Nanobody mutants against the Akkermansia DUF3892 domain-containing protein

The target is the DUF3892 domain-containing protein from Akkermansia: MILATKIHFKYGSPSYPNEQDIQSIYLSGEGLEGFYPKEQVYDMLVQGKIIRGNIYPYPALEEMTSFKGEKYVRSMPNESKHDNLLNLPRV

The starting nanobody: EVQLLESGGGEVQPGGSLRLSCAASGFTFSDYQMSWYRQAPGKQREWVSIISGLGFYIYAESVKGRFTISRDNAKNTLYLQMSSLRAEDTAVYYCARSQGEGAAFFDESSFYWGQGTLVTVKP

Co-folded model of the target and the binder:
């Protein structure tokens, strides 16, 4: 199992962060240990890797593309906001 | 001192194959994720493939199915077997030691890079 455990934002600590502001994500498990840029995490998901946020209930991540074609990732939608990727520890 | 020395570049016809090598020294090779990047003229450097010390590997979508990354930890060597080469694969290919213990975030400027090896796919 691959866990996302930390996030890093493009511009430090934004006051109103969203998933598109994430620059890189710390991944652990299945031979991974380190920060990966969101574009590489996107390609992992497209290629069928399952990655979960390390916050209960451990939602899977999904690949996303912005209006401008920017690749990013987010937690799969559910009824809880507490398990959002944005709630992981920040660096 | 970390050193990465690429070799195996050259000219090749479309559809051809090349094998790139990267000899590594100055660190415990098996402990580190290694990667290939490339830079075409006038373009930004882009990642090509990643291989971890424990055998995880992944490819950029543009090369998946045509390129194979591998490593020989006993010889401290990283490889890229390229096949079905296309004109758009023309670039300088760089070996990188990408992530070290204690990195605060992803930052390509903190990677250790080789000098690169030129691959030219002739029309």
């Amino acid at each position: 199992m691959i866990l996302a455990t930390k996030i890093h934002f493009k511009y430090g600590s934004p006051s109103y962060p969203n998933e598109q502001d994430i620059q890189s994500i710390y991944l652990s498990g299945e031979g991974l240990e380190g920060f990966y840029p969101k574009e590489q995490v996107y390609d992992m998901l497209v290629q069928g890797k399952i990655i979960r946020g390390n916050i209960y209930p451990y939602p899977a991540l999904e690949e996303m593309t912005s209006f401008k074609g920017e690749k990013y990732v987010r937690s799969m939608p559910n009824e809880s906001k507490h398990d959002n990727l944005l709630n992981l520890p920040r660096v | 001192e970390v050193q990465l020395l690429e070799s195996g570049g050259g000219e090749v016809q479309p559809g051809g194959s090349l094998r790139l090598s990267c000899a590594a020294s100055g660190f415990t090779f098996s402990d580190y994720q290694m990667s290939w990047y490339r830079q075409a003229p006038g373009k930004q450097r882009e990642w090509v493939s990643i291989i971890s010390g424990l055998g995880f590997y992944i490819y950029a979508e543009s090369v998946k199915g045509r390129f194979t990354i591998s490593r020989d930890n006993a010889k401290n060597t990283l490889y890229l077997q390229m096949s079905s080469l296309r004109a758009e694969d023309t670039a300088v290919y760089y070996c990188a030691r990408s992530q070290g213990e204690g990195a605060a975030f992803f930052d390509e400027s903190s990677f250790y890079w080789g000098q690169g090896t030129l691959v030219t796919v002739k029309p």

Structures and binding changes alike come from a computer model's assessment of each variant, not from measurements.

1. With the starting nanobody as the template, what does Q33I+F105W do? Prediction: binding is weaker, and the template stays. In the template, Q33 in CDR1 rests against target Y36, and F105 in CDR3 against target H8. The mutant cannot be placed reliably on the target, so its contacts are unknown. Either the loss of a polar amide or the larger ring could be responsible.

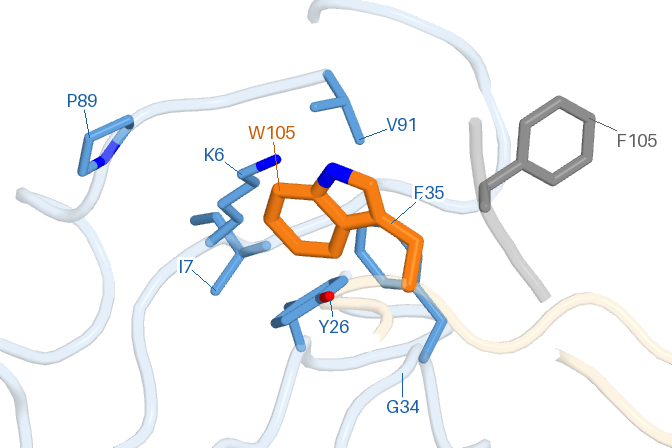
F105W is overlaid on the template's pose, with the old side chain gray, the new one orange, and target residues including Y26, G34 and F35 blue. Throughout, dashed lines are the polar contacts of just the one model drawn; a bond that most other predictions lack is treated as absent in the text.

2. How does L54T+A104Y compare with the template? Prediction: it ranks about the same and is not kept. L54 in CDR2 lies against target G31, whereas threonine only grazes target E30 and G31. In CDR3, alanine and tyrosine at 104 both just brush target F35 and V91. Binder E101 gains a contact with target E33, while binder S52 loses its hydrogen bond to target G31 and binder F56 its contact there. These changes may offset one another.

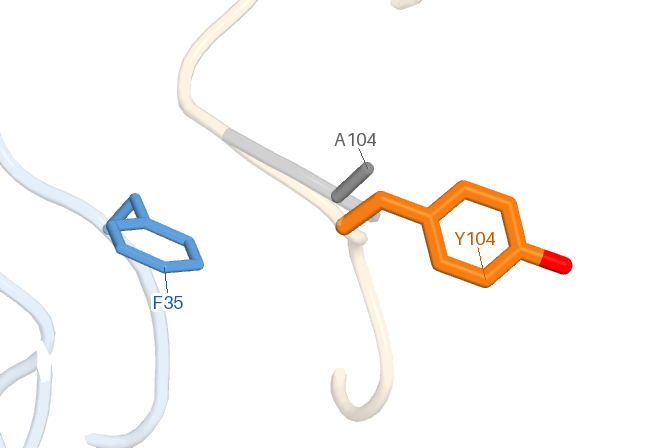
A104Y is shown with target F35.

3. What follows from Y57E+F106A? Prediction: the mutant ranks worse. Y57 in CDR2 has no consistent contact, but F106 in CDR3 sits against target S24, F35 and P37. No dependable complex emerges for the mutant. Removing the ring is the likelier cause, although the new charge at 57 could contribute.

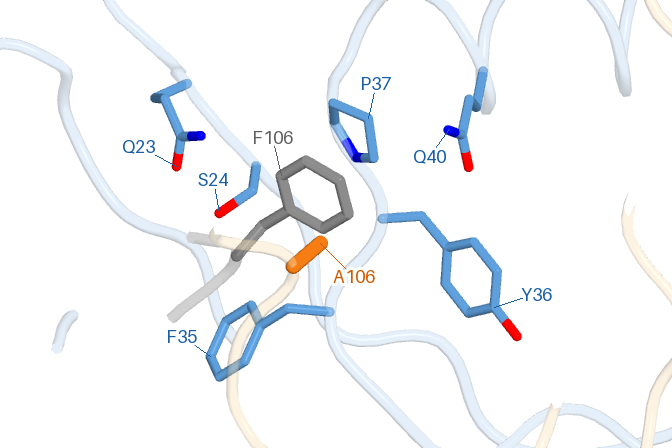
F106A is overlaid on the template's pose near target S24, F35 and P37.

4. What is the effect of G53S+A103D? Prediction: binding is stronger, and this mutant becomes the template. G53 in CDR2 has no lasting contact, and serine there only skims target G31. Position 103 in CDR3 stays at the fringe of target F35. The clearer change is at binder S52, which moves its hydrogen bond from the backbone of target G31 to that of E30 and settles against target G31 and L32. Replacing a flexible glycine may steady CDR2, but neither mutation is tested alone.

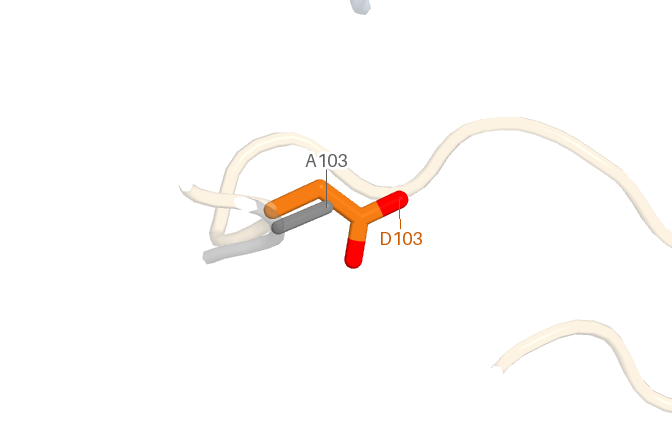
A103D is shown with no target residue near enough to be drawn.

5. How does I58D fare? Prediction: it ranks far worse than the new template. I58 in CDR2 nestles against target M44, Q47 and K49, and the model finds no reliable placement with aspartate there. Methionine and the carbon stretches of glutamine and lysine offer a greasy surface, which probably suits a short, charged side chain poorly.

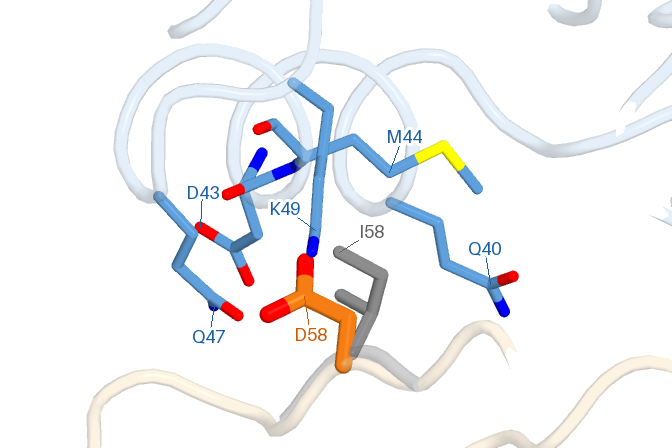
I58D is overlaid on the template's pose beside target M44, Q47 and K49.

6. What happens with S52Y+Q99Y? Prediction: binding is much weaker. S52 in CDR2 hydrogen-bonds to the backbone of target E30 and touches target G31 and L32, while Q99 in CDR3 has no persistent contact in this template. The mutant's binding arrangement is uncertain. Tyrosine may be too large to sit so near the target backbone at 52, though a role for Q99Y cannot be excluded.

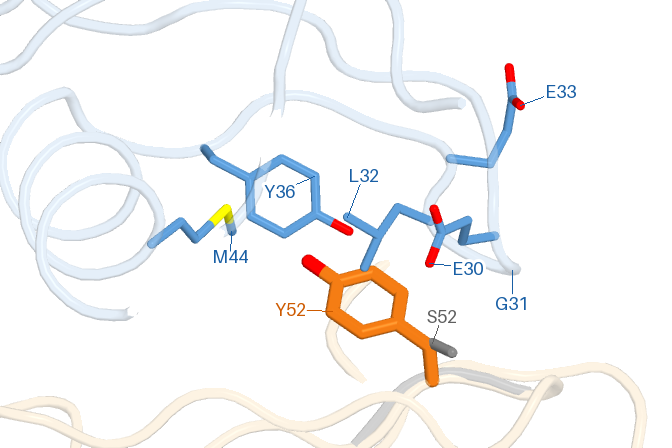
S52Y is overlaid on the template's pose near target E30, G31 and L32.

7. Where does F106D rank? Prediction: far worse than the template. The F106 ring lies against target F35 and P37, and the aspartate mutant has no well-defined position on the target. Aromatic and proline rings make good partners for phenylalanine but offer little to a carboxylate. Together with mutant 3, this suggests that the patch needs a sizeable hydrophobic partner.

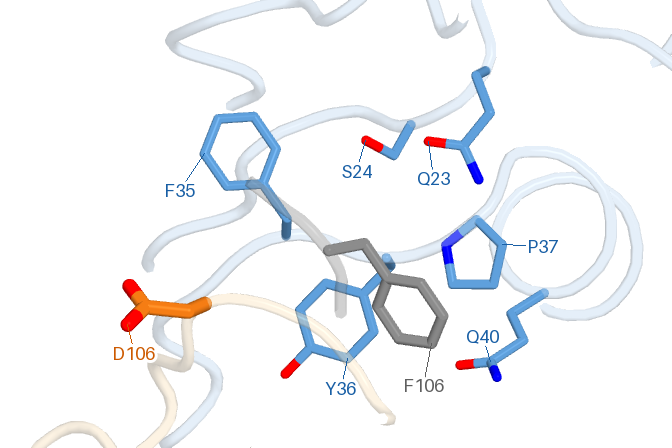
F106D is overlaid on the template's pose beside target F35, Y36 and P37.

8. What does I58Y do? Prediction: binding weakens sharply. Isoleucine contacts target M44, Q47 and K49, but the model cannot settle on a complex with tyrosine. Since aspartate also fares badly, the site seems to favor a side chain that is both nonpolar and moderate in size.

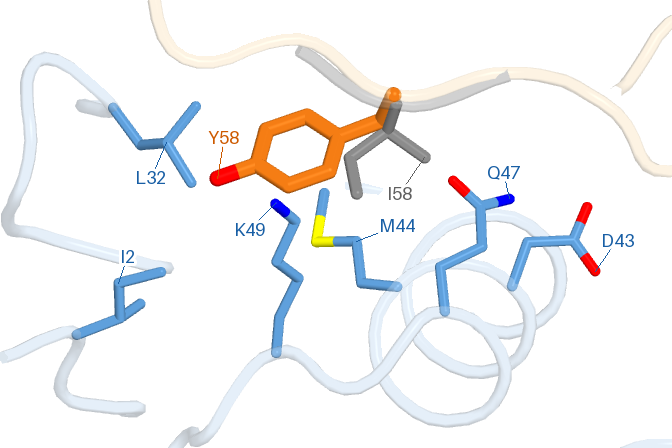
I58Y is overlaid on the template's pose among target L32, M44, Q47 and K49.

9. How does the interface respond to Q33E? Prediction: the mutant ranks much worse. Q33 both leans on target Y36 and hydrogen-bonds to it, whereas glutamate gives no trustworthy structure of the complex. Glutamate has nearly the same shape, but it is charged and cannot donate a side-chain hydrogen bond. The neutral amide therefore seems to matter.

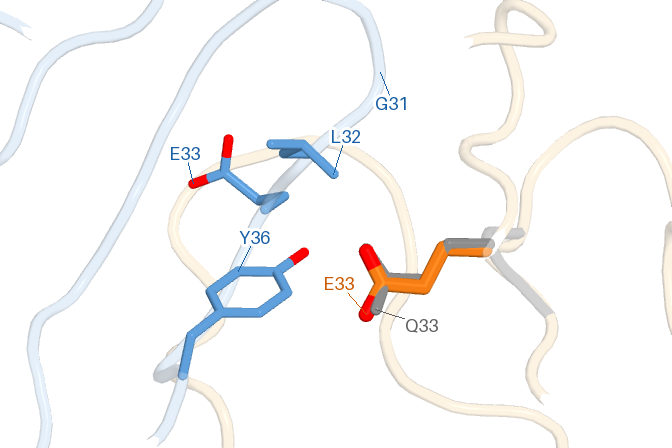
Q33E is overlaid on the template's pose near target E33 and Y36.

10. What comes of S52L? Prediction: binding is far weaker. Leucine lacks the hydroxyl that bonds to the backbone of target E30, and it adds bulk where serine fits against target G31 and L32. Either could explain the drop, as the mutant's own contacts remain unresolved.

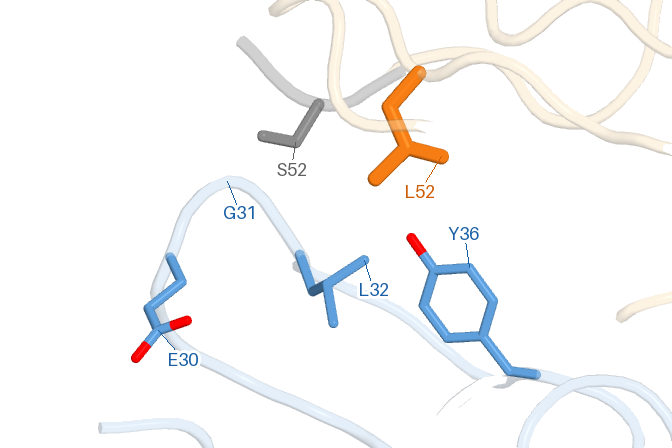
S52L is shown with target E30, G31, L32 and Y36.

11. How does S52N+L54P fare? Prediction: it ranks far worse. In the template, S52 bonds to the backbone of target E30, and L54 covers target E30 and G31. The mutant is not docked with any certainty. Asparagine is polar but longer than serine, and proline restricts the backbone, so either might spoil the fit of CDR2 against this target loop.

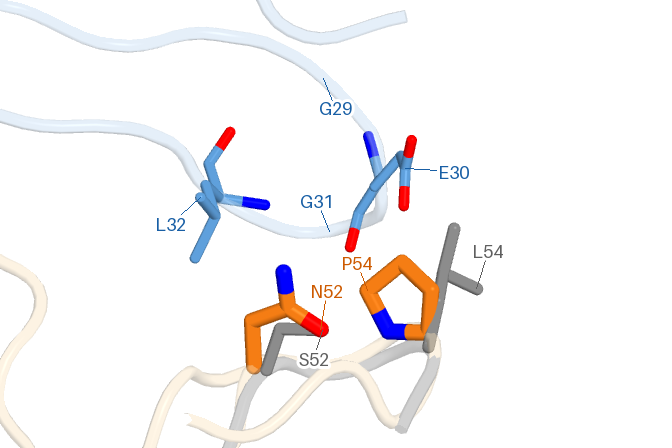
S52N+L54P is overlaid on the template's pose beside target G29, E30, G31 and L32.

12. What is the effect of F56K? Prediction: binding is much weaker. F56 in CDR2 rests among target I2, E30, L32 and K49, and no convincing arrangement appears with lysine. Although lysine could in principle pair with target E30, it would bring a positive charge near target K49 and the nonpolar I2 and L32, which may cost more.

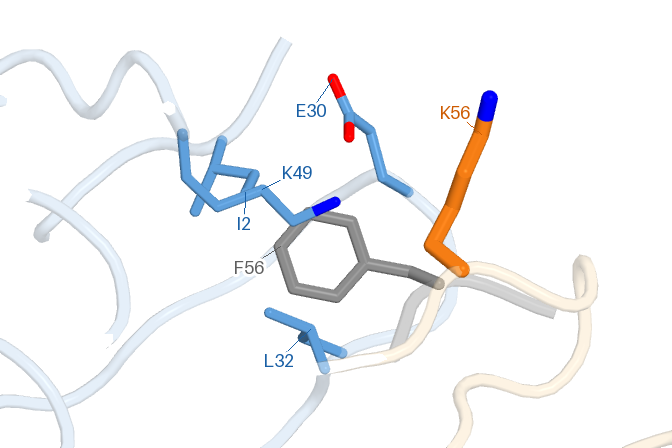
F56K is shown with target I2, E30, L32 and K49.

13. What happens with F56W+I58Y? Prediction: the pair ranks far worse. F56 and I58 cover adjoining surfaces, including target L32 and M44 respectively, and both touch target K49. Enlarging both leaves the complex poorly defined, perhaps through crowding. I58Y alone already causes a large drop, so this says little about tryptophan at 56.

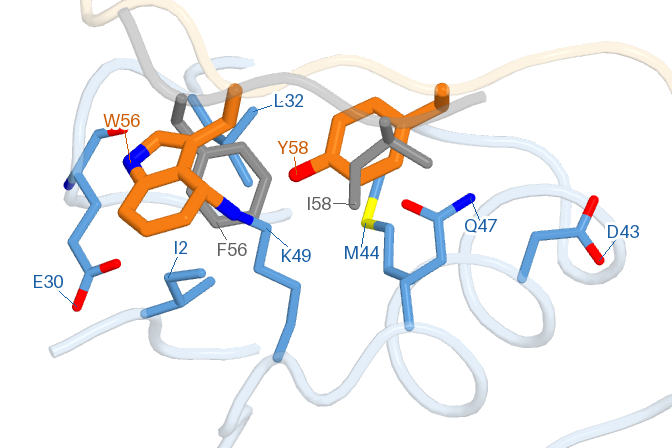
F56W+I58Y is shown with target residues including I2, L32, M44, Q47 and K49.

14. How does Y59N compare? Prediction: binding is weaker. Y59 in CDR2 hydrogen-bonds to target Q47 through its backbone, and asparagine keeps that bond. The contacts do not explain the decline.

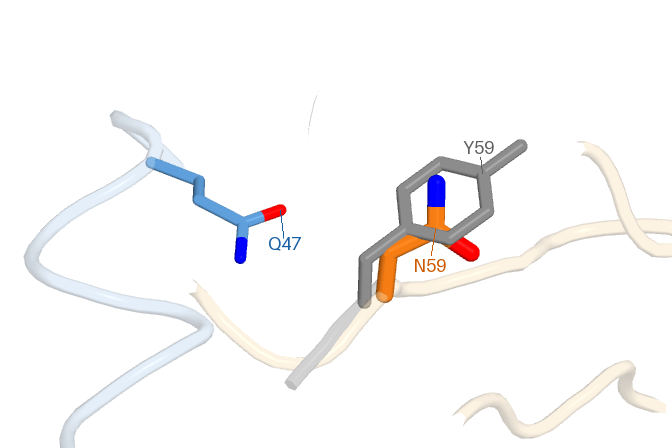
Y59N is shown with target Q47.

15. Where does Q33Y rank? Prediction: much worse than the template. Glutamine touches and hydrogen-bonds to target Y36, while the tyrosine mutant has no reliable placement. Two tyrosines can stack, but a rigid ring here probably cannot reproduce the fit of the slimmer, flexible glutamine.

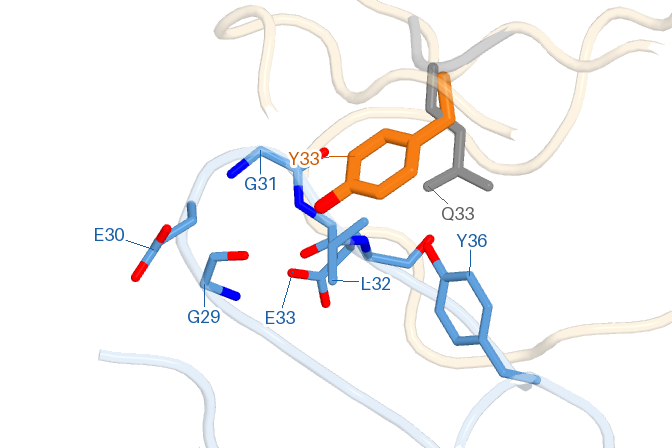
Q33Y is overlaid on the template's pose near target L32, E33 and Y36.

16. What does F56L do? Prediction: binding is far stronger, and the mutant becomes the template. Leucine keeps the contacts with target E30 and K49 but gives up those with target I2 and L32. Binder I58 also loses touch with target Q47 and K49. Meanwhile, binder S53 gains hydrogen bonds to the backbone of target G31, through both its own backbone and its side chain. A smaller residue that is still nonpolar, unlike lysine, may let CDR2 seat more closely against the target loop.

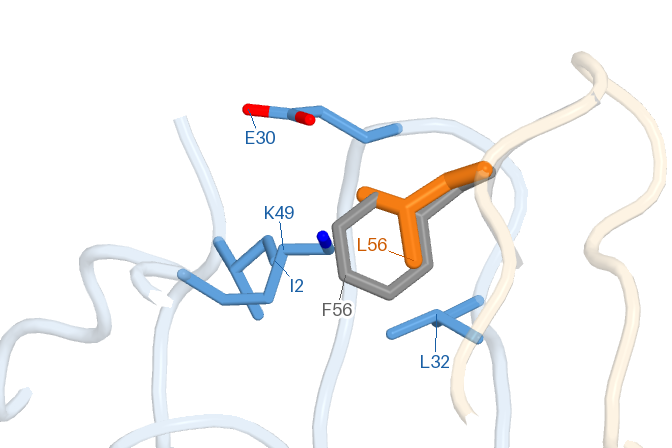
F56L is shown with target I2, E30, L32 and K49.

The best design overall carries G53S+F56L+A103D and ranks far better than the start, with a moderately confident predicted interface: EVQLLESGGGEVQPGGSLRLSCAASGFTFSDYQMSWYRQAPGKQREWVSIISSLGLYIYAESVKGRFTISRDNAKNTLYLQMSSLRAEDTAVYYCARSQGEGDAFFDESSFYWGQGTLVTVKP

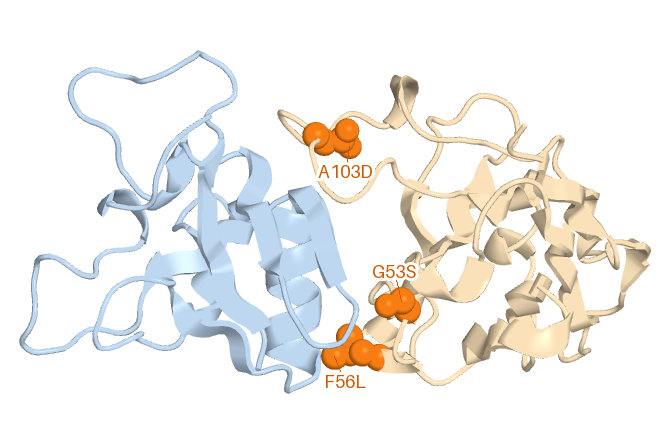
The whole final complex shows the target in pale blue and the binder in pale orange, with the side chains of G53S+F56L+A103D as orange spheres.

What does this target want from a binder? The predictions favor a CDR2 that fits closely along target E30, G31 and L32. Small hydroxyl side chains at binder S52 and S53 hydrogen-bond to the target backbone, with binder L54 and L56 lying alongside. Medium-sized nonpolar residues do best at 56 and 58: leucine against target E30 and K49, and isoleucine against D43 and M44 on the target helix.

The predictions also favor a neutral amide at binder Q33, which in the final model bonds to target Y36 and the backbone of target E33, and a hydrophobic ring at binder F106, against target F35 and P37. Tyrosine is preferred to asparagine at 59, whose backbone bonds to target Q47. Other modelled contacts are not tested individually: binder W47 meets target Q40 and D43, binder I50 target Y36, binder K64 target Q47, and binder F105 target H8, while binder E61 forms a salt bridge with target K71.

The changes to avoid, by these predictions, are a negative charge at binder positions 33, 58 or 106, lysine at 56, tyrosine at 33 or 58, and side chains larger than serine at 52.